Biochemist: The target is the DNA/RNA-binding protein Alba from Candidatus Micrarchaeota.

Its sequence is: MADEMNVANDETRTEEEGRKTNETNIVYIGKKPTMNYVLAVVTQFNNGMNEVSIKARGNSISKAVDVKEIVINKFLTDVKQKDISTASEELTNEDGSKSKVSSINITLMK

The starting minibinder is: QEEEEEEEEEDEEEEEELEDMEEEEALKKLLRLLIKQLKRMIKRGASSKEIRKAASQIKAALEELEEYERKRERRERRRRRRRQ

Predicted starting complex, target first:
């Protein structure tokens, strides 16, 4: 009994560490050129990552979708969109007023 | 009214050109990094499949660069027509 629980715990720790490493590969879309983010995503997959997330807010959402389409259709045709989720987020402006902004999270998988 | 519309179209064309120039520079950086990656793969003895995949990425970058060159040529032709 104790040996079986120890084996299960080891498997859980191994899986948790692998998940954490994969989940930390996030490309945040900002004001740089679209191809800069395409480079970042392609480089992470070429370095052996199995999963990369593309995250963006507001006006950057369109660029995030462009990045995903370019990656999948032109550079890494063996990569697929695993998931896409959107949310409404609240931001506090510098003057203390509040704004709502849309966000997107696109997960790509080998 | 026509003069204002022409000025707005020229301003939009200039903004688009600047954006395309920035994208082209980023694409050239991507191409350089893909070529460096291919060289490293060859040095470490990567498989033929991996090398062909890396070459196909380089081909995709070169094809994108050709599209930016065609955009630049179209803009130059439009500018020449306006000055004539």
């Amino acid at each position: 009994m104790a040996d079986e629980m120890n084996v299960a715990n080891d498997e859980t720790r191994t899986e948790e560490e692998g998940r954490k490493t994969n989940e930390t590969n996030i490309v945040y879309i900002g004001k740089k050129p679209t191809m800069n983010y395409v480079l970042a995503v392609v480089t992470q997959f070429n370095n052996g990552m199995n999963e990369v997330s593309i995250k963006a807010r507001g006006n950057s959402i369109s660029k995030a979708v462009d990045v995903k389409e370019i990656v999948i259709n032109k550079f890494l045709t063996d990569v697929k969109q695993k998931d896409i989720s959107t949310a409404s987020e609240e931001l506090t402006n510098e003057d203390g007023s509040k704004s709502k902004v849309s966000s997107i999270n696109i997960t790509l998988m080998k | 009214q026509e003069e204002e519309e022409e000025e707005e179209e020229e301003d939009e064309e200039e903004e688009e050109e600047l954006e395309d120039m920035e994208e082209e520079e980023a694409l050239k950086k991507l191409l350089r990094l893909l070529i460096k990656q291919l060289k490293r793969m060859i040095k470490r003895g990567a498989s033929s499949k991996e090398i062909r995949k890396a070459a196909s990425q380089i081909k995709a970058a070169l094809e994108e660069l050709e599209e930016y060159e065609r955009k630049r040529e179209r803009r130059e032709r439009r500018r020449r027509r306006r000055r004539q």

Structural biologist: All structures and outcomes here are computed predictions, plausible but not confirmed by measurement.

Biochemist: What happens in the first trial, with the binder replacement Glu23Asn?

Structural biologist: Glu23, in helix 1, lies against target Pro33 and Thr34, hydrogen bonding to the Thr34 side chain and the backbone of Thr34 and Met35. The variant scores level with the starting design, which remains the parent, the design that replacements are made on. Asn23 keeps both backbone bonds and rests on Met35, suggesting that a shorter, neutral side chain can do this job.

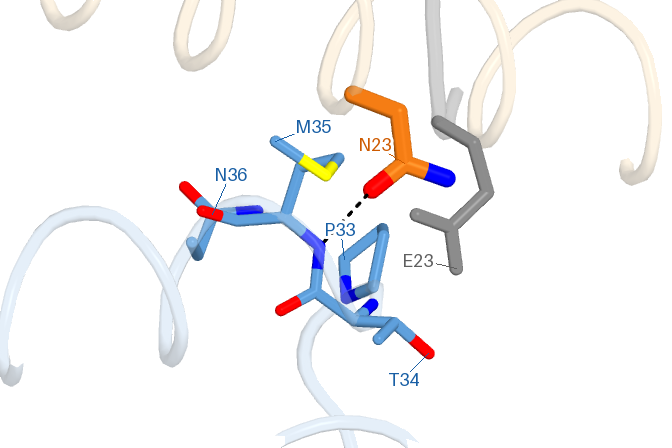
Glu23Asn beside target Pro33, Thr34, Met35 and Asn36, with the old side chain gray, the new one orange and target residues blue. Here and below, any dashes link polar atoms that lie close in one sampled model; some don't hold up in repeat predictions, and the text doesn't count them.

Biochemist: What about Ala60Gly with Glu64Gln, in helix 2?

Structural biologist: Ala60 touches target Phe75, while Glu64 contacts Met35 and forms a salt bridge with Lys74. The pair scores far below the parent, and no reliable binding arrangement emerges. Glycine may loosen the helix, and glutamine gives up the charge pairing, but their effects cannot be separated.

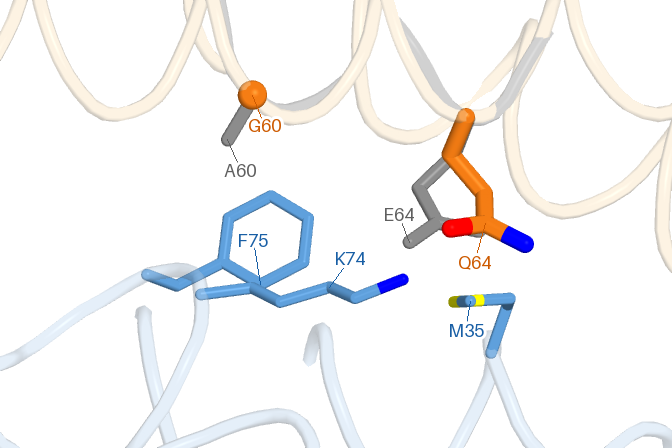
Ala60Gly and Glu64Gln overlaid on the earlier design's pose, near target Met35, Lys74 and Phe75.

Biochemist: How does Leu34Phe fare?

Structural biologist: Binder Leu34, in helix 1, only grazes target Val42, Asn46 and Phe75. This replacement scores far above the parent and is carried forward. Phe34 settles against Val42 and Phe75, so the larger ring probably fills a hydrophobic space that leucine leaves open. Elsewhere, binder Glu23 gains contact with target Met35 and binder Leu33 with target Asn46, while binder Ala61 eases off Phe75.

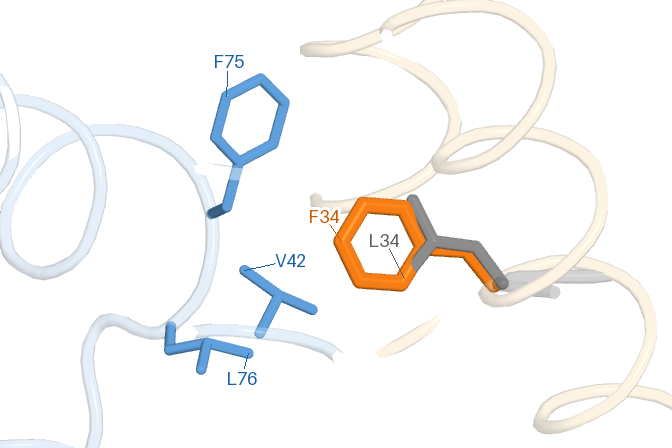
Leu34Phe near target Val42, Phe75 and Leu76, with the old binder overlaid on the new pose.

Biochemist: And Ala60Val, where alanine touches target Phe75?

Structural biologist: It scores about the same as the parent, so alanine stays. Valine reaches both Lys74 and Phe75 of the target, while binder Glu64 loses its packing against Lys74. The gain and loss may cancel.

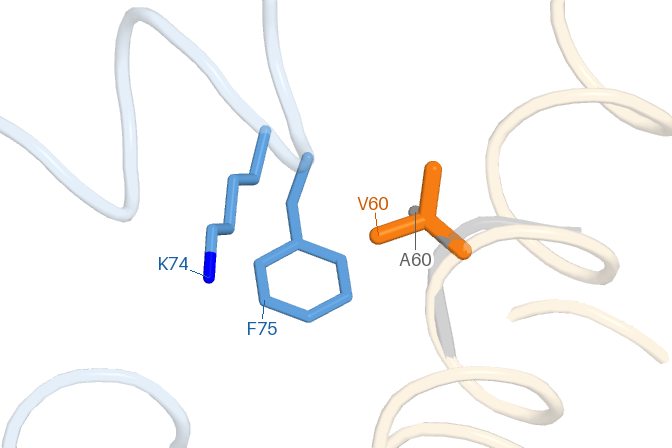
Ala60Val beside target Lys74 and Phe75.

Biochemist: What comes of Ala26Ser together with Lys53Tyr?

Structural biologist: Ala26, in helix 1, sits against target Met35 and Asn36, and Lys53, in helix 2, forms a salt bridge with target Asp78. Scoring above the parent, this variant takes its place. Ser26 keeps only the Met35 contact. Tyr53 lies against Asp78 and hydrogen bonds to its side chain and to the backbone of target Thr77 and Asp78. That fit to the loop may outweigh the lost salt bridge, though neither replacement is tried alone.

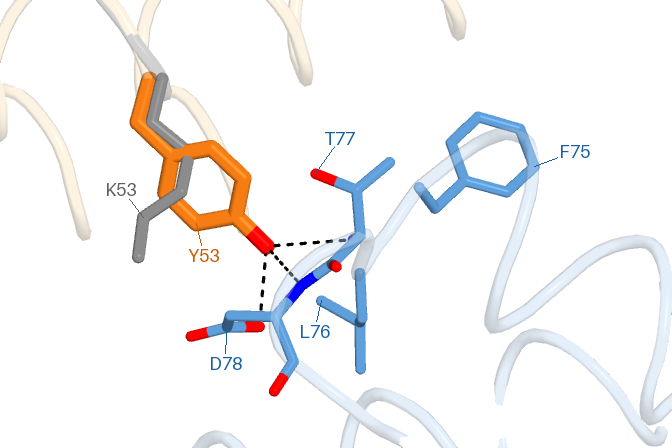
Lys53Tyr with target Phe75, Leu76, Thr77 and Asp78.

Biochemist: Glu22Arg reverses a charge in helix 1. What follows?

Structural biologist: Glu22 rests on target Pro33. The result is essentially a tie, and the parent stands. Arginine also rests on Pro33, so charge seems unimportant to that contact. Binder Leu33 loses touch with target Thr43 and Asn46 at no evident net cost.

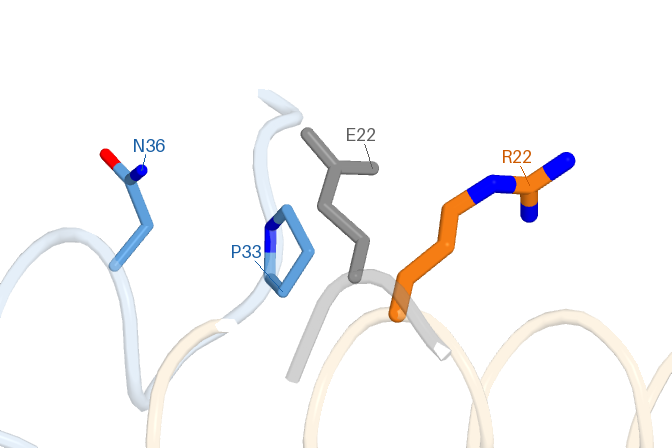
Glu22Arg near target Pro33 and Asn36.

Biochemist: How about Leu30Val with Glu64Thr?

Structural biologist: Leu30, in helix 1, nestles among target Leu39, Val42 and Phe75, and Glu64 pairs with target Lys74. This combination scores below the parent and is set aside. Val30 touches Met35 and Leu39 instead, and Thr64 scarcely reaches Lys74 or Phe75. The binder shifts, rearranging its contacts from target Pro33 to Asn36. Both new side chains may be too short for the old interactions, but either could account for the drop.

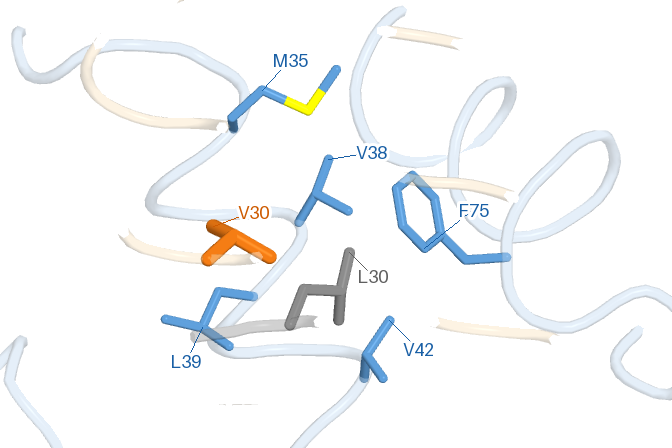
Leu30Val among target Met35, Val38, Leu39, Val42 and Phe75.

Biochemist: What do Glu22Trp and Glu23Leu do together?

Structural biologist: Both glutamates touch target Pro33, and Glu23 also contacts Met35 and bonds to the backbone of Thr34 and Met35. The variant scores far below the parent. Trp22 merely brushes target Asn36, and Leu23 keeps the packing but has no polar group for those hydrogen bonds. Backbone at the start of a helix, as here, generally needs a polar partner, so losing one is a likely cause, though tryptophan may contribute.

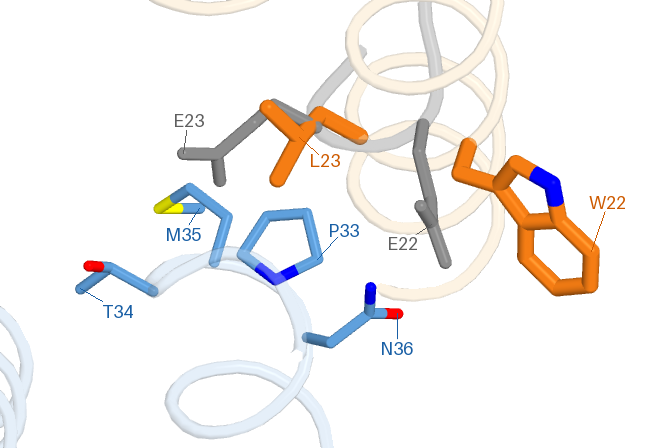
Glu22Trp and Glu23Leu beside target Pro33, Thr34, Met35 and Asn36.

Biochemist: And Gln37Glu, farther along helix 1?

Structural biologist: In this parent, Gln37 only skims target Asn46. The two designs score alike, and glutamine stays. Glutamate makes the same faint contact, which is probably why the added charge matters little.

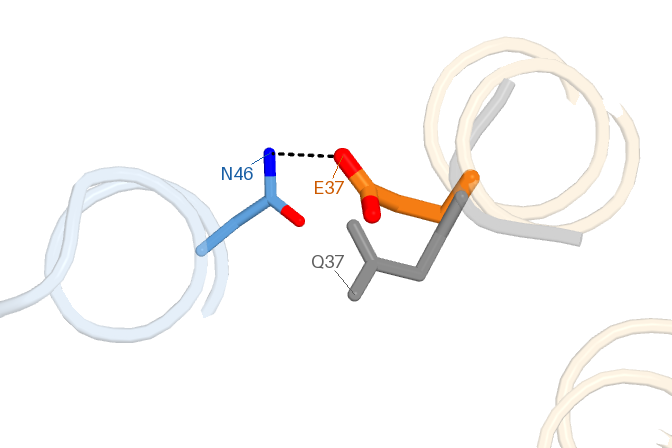
Gln37Glu next to target Asn46.

Biochemist: What about Glu19Gln, earlier in that helix?

Structural biologist: Glu19 leans on target Pro33. There is no real change in how the design scores, so the parent is kept. Gln19 hardly reaches Pro33, suggesting that this contact contributes little.

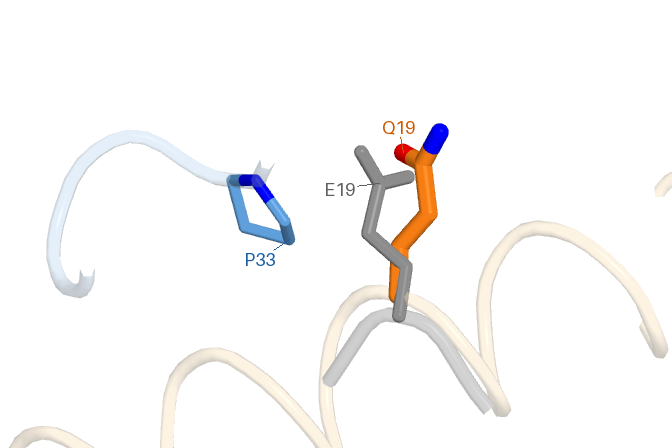
Glu19Gln next to target Pro33.

Biochemist: Ala60Pro returns to the alanine against target Phe75. How does it do?

Structural biologist: It scores below the parent. Proline touches target Lys74 and Phe75, just as the tolerated valine does, so contacts do not explain the drop. More likely, proline strains helix 2, since it cannot donate a backbone hydrogen bond.

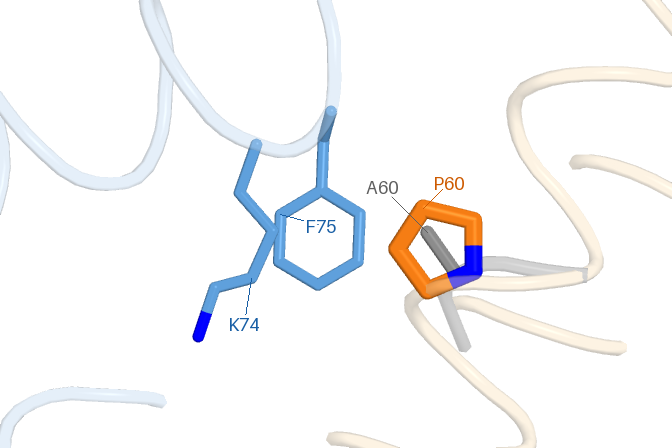
Ala60Pro near target Lys74 and Phe75, with the old binder overlaid on the new pose.

Biochemist: And Glu22Gln, at the glutamate resting on target Pro33?

Structural biologist: That scores on a par with the parent and is not adopted. Like arginine, glutamine preserves the Pro33 contact, which seems to suit flexible polar side chains of any charge. Binder Gln37 gains contact with target Asn46, while binder Leu33 loses target Thr43.

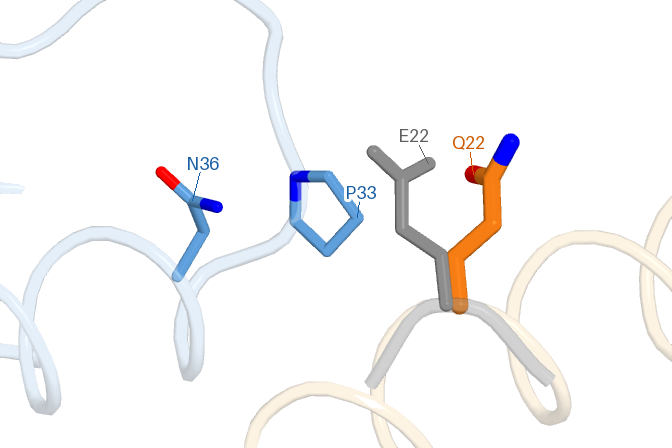
Glu22Gln near target Pro33 and Asn36.

Biochemist: What happens with Leu27Phe and Ala61Ile?

Structural biologist: Leu27, in helix 1, contacts target Met35, and Ala61, in helix 2, lies just at the edge of target Phe75. Together the replacements score far below the parent. Phe27 still meets Met35 and Ile61 presses on Phe75, but binder Glu23 loses its bonds to the target backbone at Thr34 and Met35. Added bulk at either position may prevent helix 1 from seating as before.

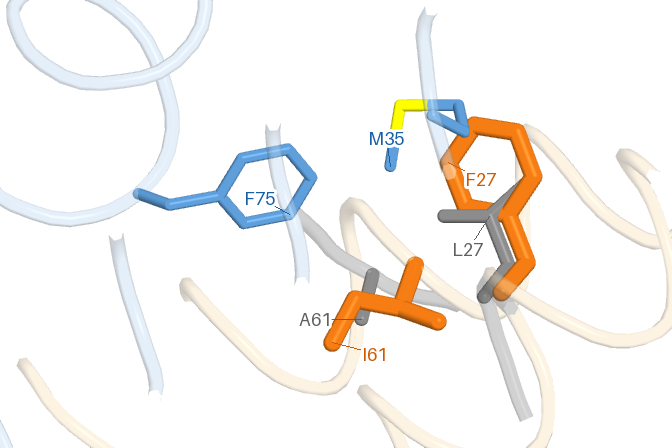
Leu27Phe and Ala61Ile with target Met35 and Phe75.

Biochemist: How does Arg40Asp compare?

Structural biologist: Arg40, in helix 1, has only a glancing contact with target Asn46. The variant scores even with the parent, which is retained. Asp40 has no persistent partner on the target, so the position appears too peripheral for its charge to matter.

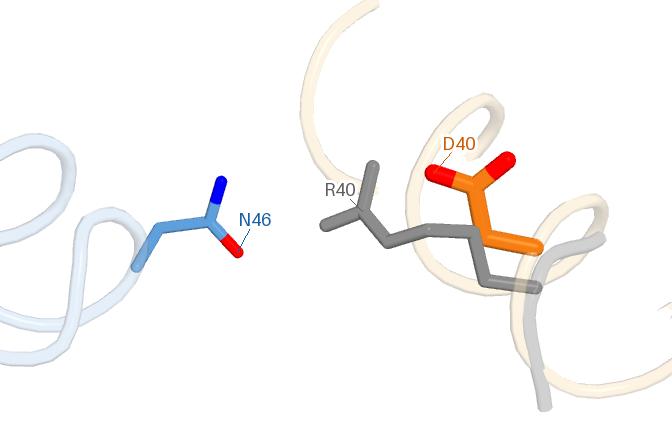
Arg40Asp near target Asn46.

Biochemist: What about Ala61Arg alone, at the alanine bordering target Phe75?

Structural biologist: This one scores far below the parent, and the binder can no longer be placed with confidence. A long, charged side chain probably cannot fit beside that hydrophobic ring. A lack of room would also be consistent with the isoleucine trial.

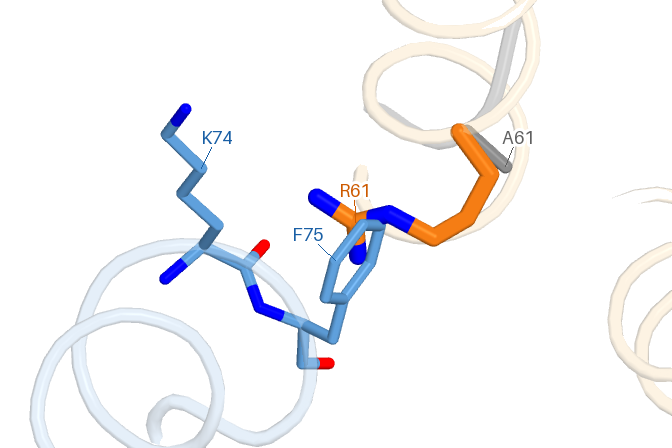
Ala61Arg overlaid on the earlier design's pose, beside target Lys74 and Phe75.

Biochemist: And Leu27Val combined with Gln57Ala?

Structural biologist: Leu27 touches target Met35, and Gln57, in helix 2, hydrogen bonds to the backbone of target Phe75. The pair scores much like the parent and is not carried forward. Val27 still meets Met35, while Ala57 loses the bond. Binder Tyr53 gains contact with target Leu76 and Thr77, and binder Glu64 moves its packing from Lys74 to Met35, so small adjustments may compensate.

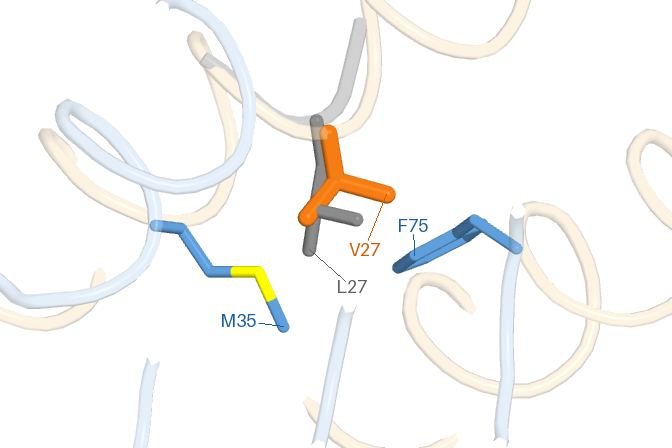
Leu27Val near target Met35 and Phe75.

Biochemist: What is the outcome of Glu19Phe with Ala61Lys?

Structural biologist: Glu19 lies on target Pro33, and Ala61 just grazes target Phe75. The design scores far below the parent, with no dependable placement on the target. The resemblance to Ala61Arg makes lysine the likelier cause, although an effect of Phe19 cannot be excluded.

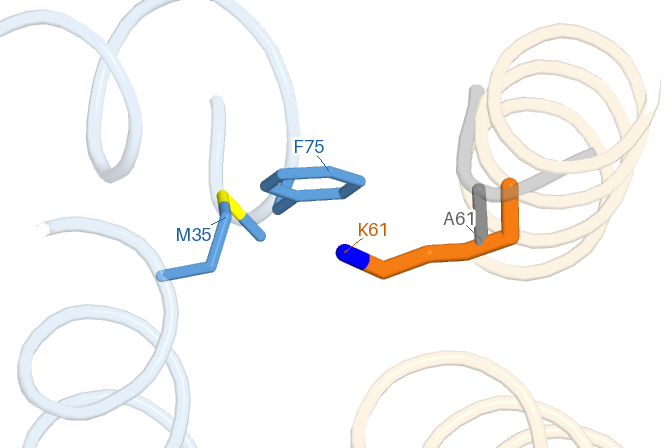
Ala61Lys overlaid on the earlier design's pose, near target Met35 and Phe75.

Biochemist: How about Leu33Phe, in helix 1?

Structural biologist: Binder Leu33 contacts target Thr43 and Asn46. The variant roughly matches the parent, so leucine stays. Phe33 reaches target Leu39, Val42 and Asn46, but among other shifts, binder Lys29 loses Leu39 and binder Glu22 loses target Pro33. The ring seems to trade contacts without improving the overall fit.

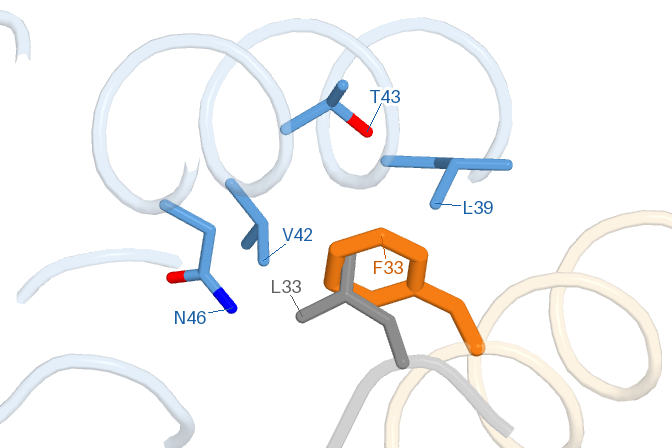
Leu33Phe among target Leu39, Val42, Thr43 and Asn46.

Biochemist: What does Glu23Asn do when paired with Ala46Ser?

Structural biologist: Glu23 touches target Pro33 and Met35 and bonds to the backbone of Thr34 and Met35. Binder Ala46 sits in a loop with no lasting target contact. The pair scores above the parent, and both replacements are kept. Asn23 makes the same contacts as glutamate and Ser46 gains none, so the contacts leave the improvement unexplained. Glu23Asn alone makes no difference in the starting design, but that is a different parent, so neither replacement can take the credit.

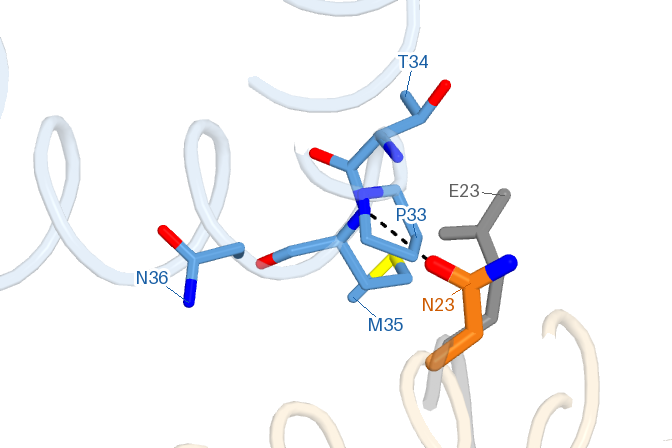
Glu23Asn beside target Pro33, Thr34, Met35 and Asn36, with the old binder overlaid on the new pose.

Biochemist: Which design is best overall?

Structural biologist: That one, carrying Glu23Asn, Ala26Ser, Leu34Phe, Ala46Ser and Lys53Tyr. It scores far above the starting design, and its interface is predicted with confidence.

Its sequence is: QEEEEEEEEEDEEEEEELEDMENEESLKKLLRLFIKQLKRMIKRGSSSKEIRYAASQIKAALEELEEYERKRERRERRRRRRRQ

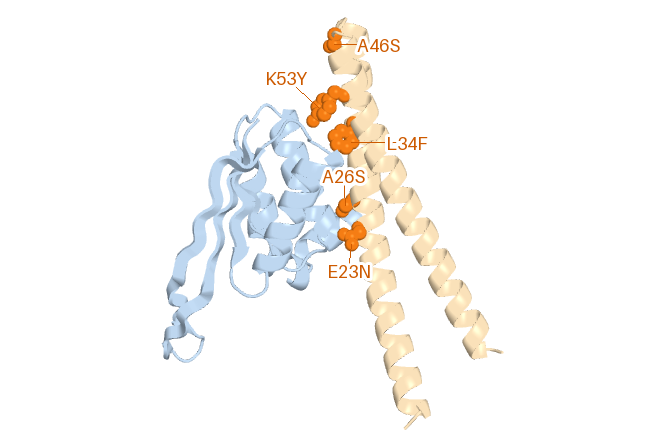
The whole final complex, with the target pale blue, the binder pale orange and side chains that differ from the start as orange spheres.

Biochemist: So what does this target want from a binder?

Structural biologist: The predictions favor hydrophobic cover for target Leu39, Val42 and Phe75, supplied by binder Leu30 and Phe34. The aromatic ring at 34 is the only replacement that improves the design when made alone.

Polar contacts flank that patch. The favored designs have asparagine or glutamate at binder position 23 to bond with the target backbone at Thr34 and Met35, tyrosine at 53 against the target's Thr77 and Asp78 loop, and glutamate at 64 opposite target Lys74. The evidence for these comes mostly from paired replacements, so it is less direct.

Beside target Phe75, the predictions favor alanine at binder position 61 and alanine or valine at 60, while leucine or valine at 27 suits target Met35. Binder positions 19, 22, 33, 37 and 40 tolerate the single replacements tried, without gain. The clearest things to avoid are a long, charged side chain at 61 and proline at 60. Paired trials also caution against losing the hydrogen bonds at 23, adding bulk at 27 and 61, and removing the charge at 64 along with either glycine at 60 or a shorter side chain at 30.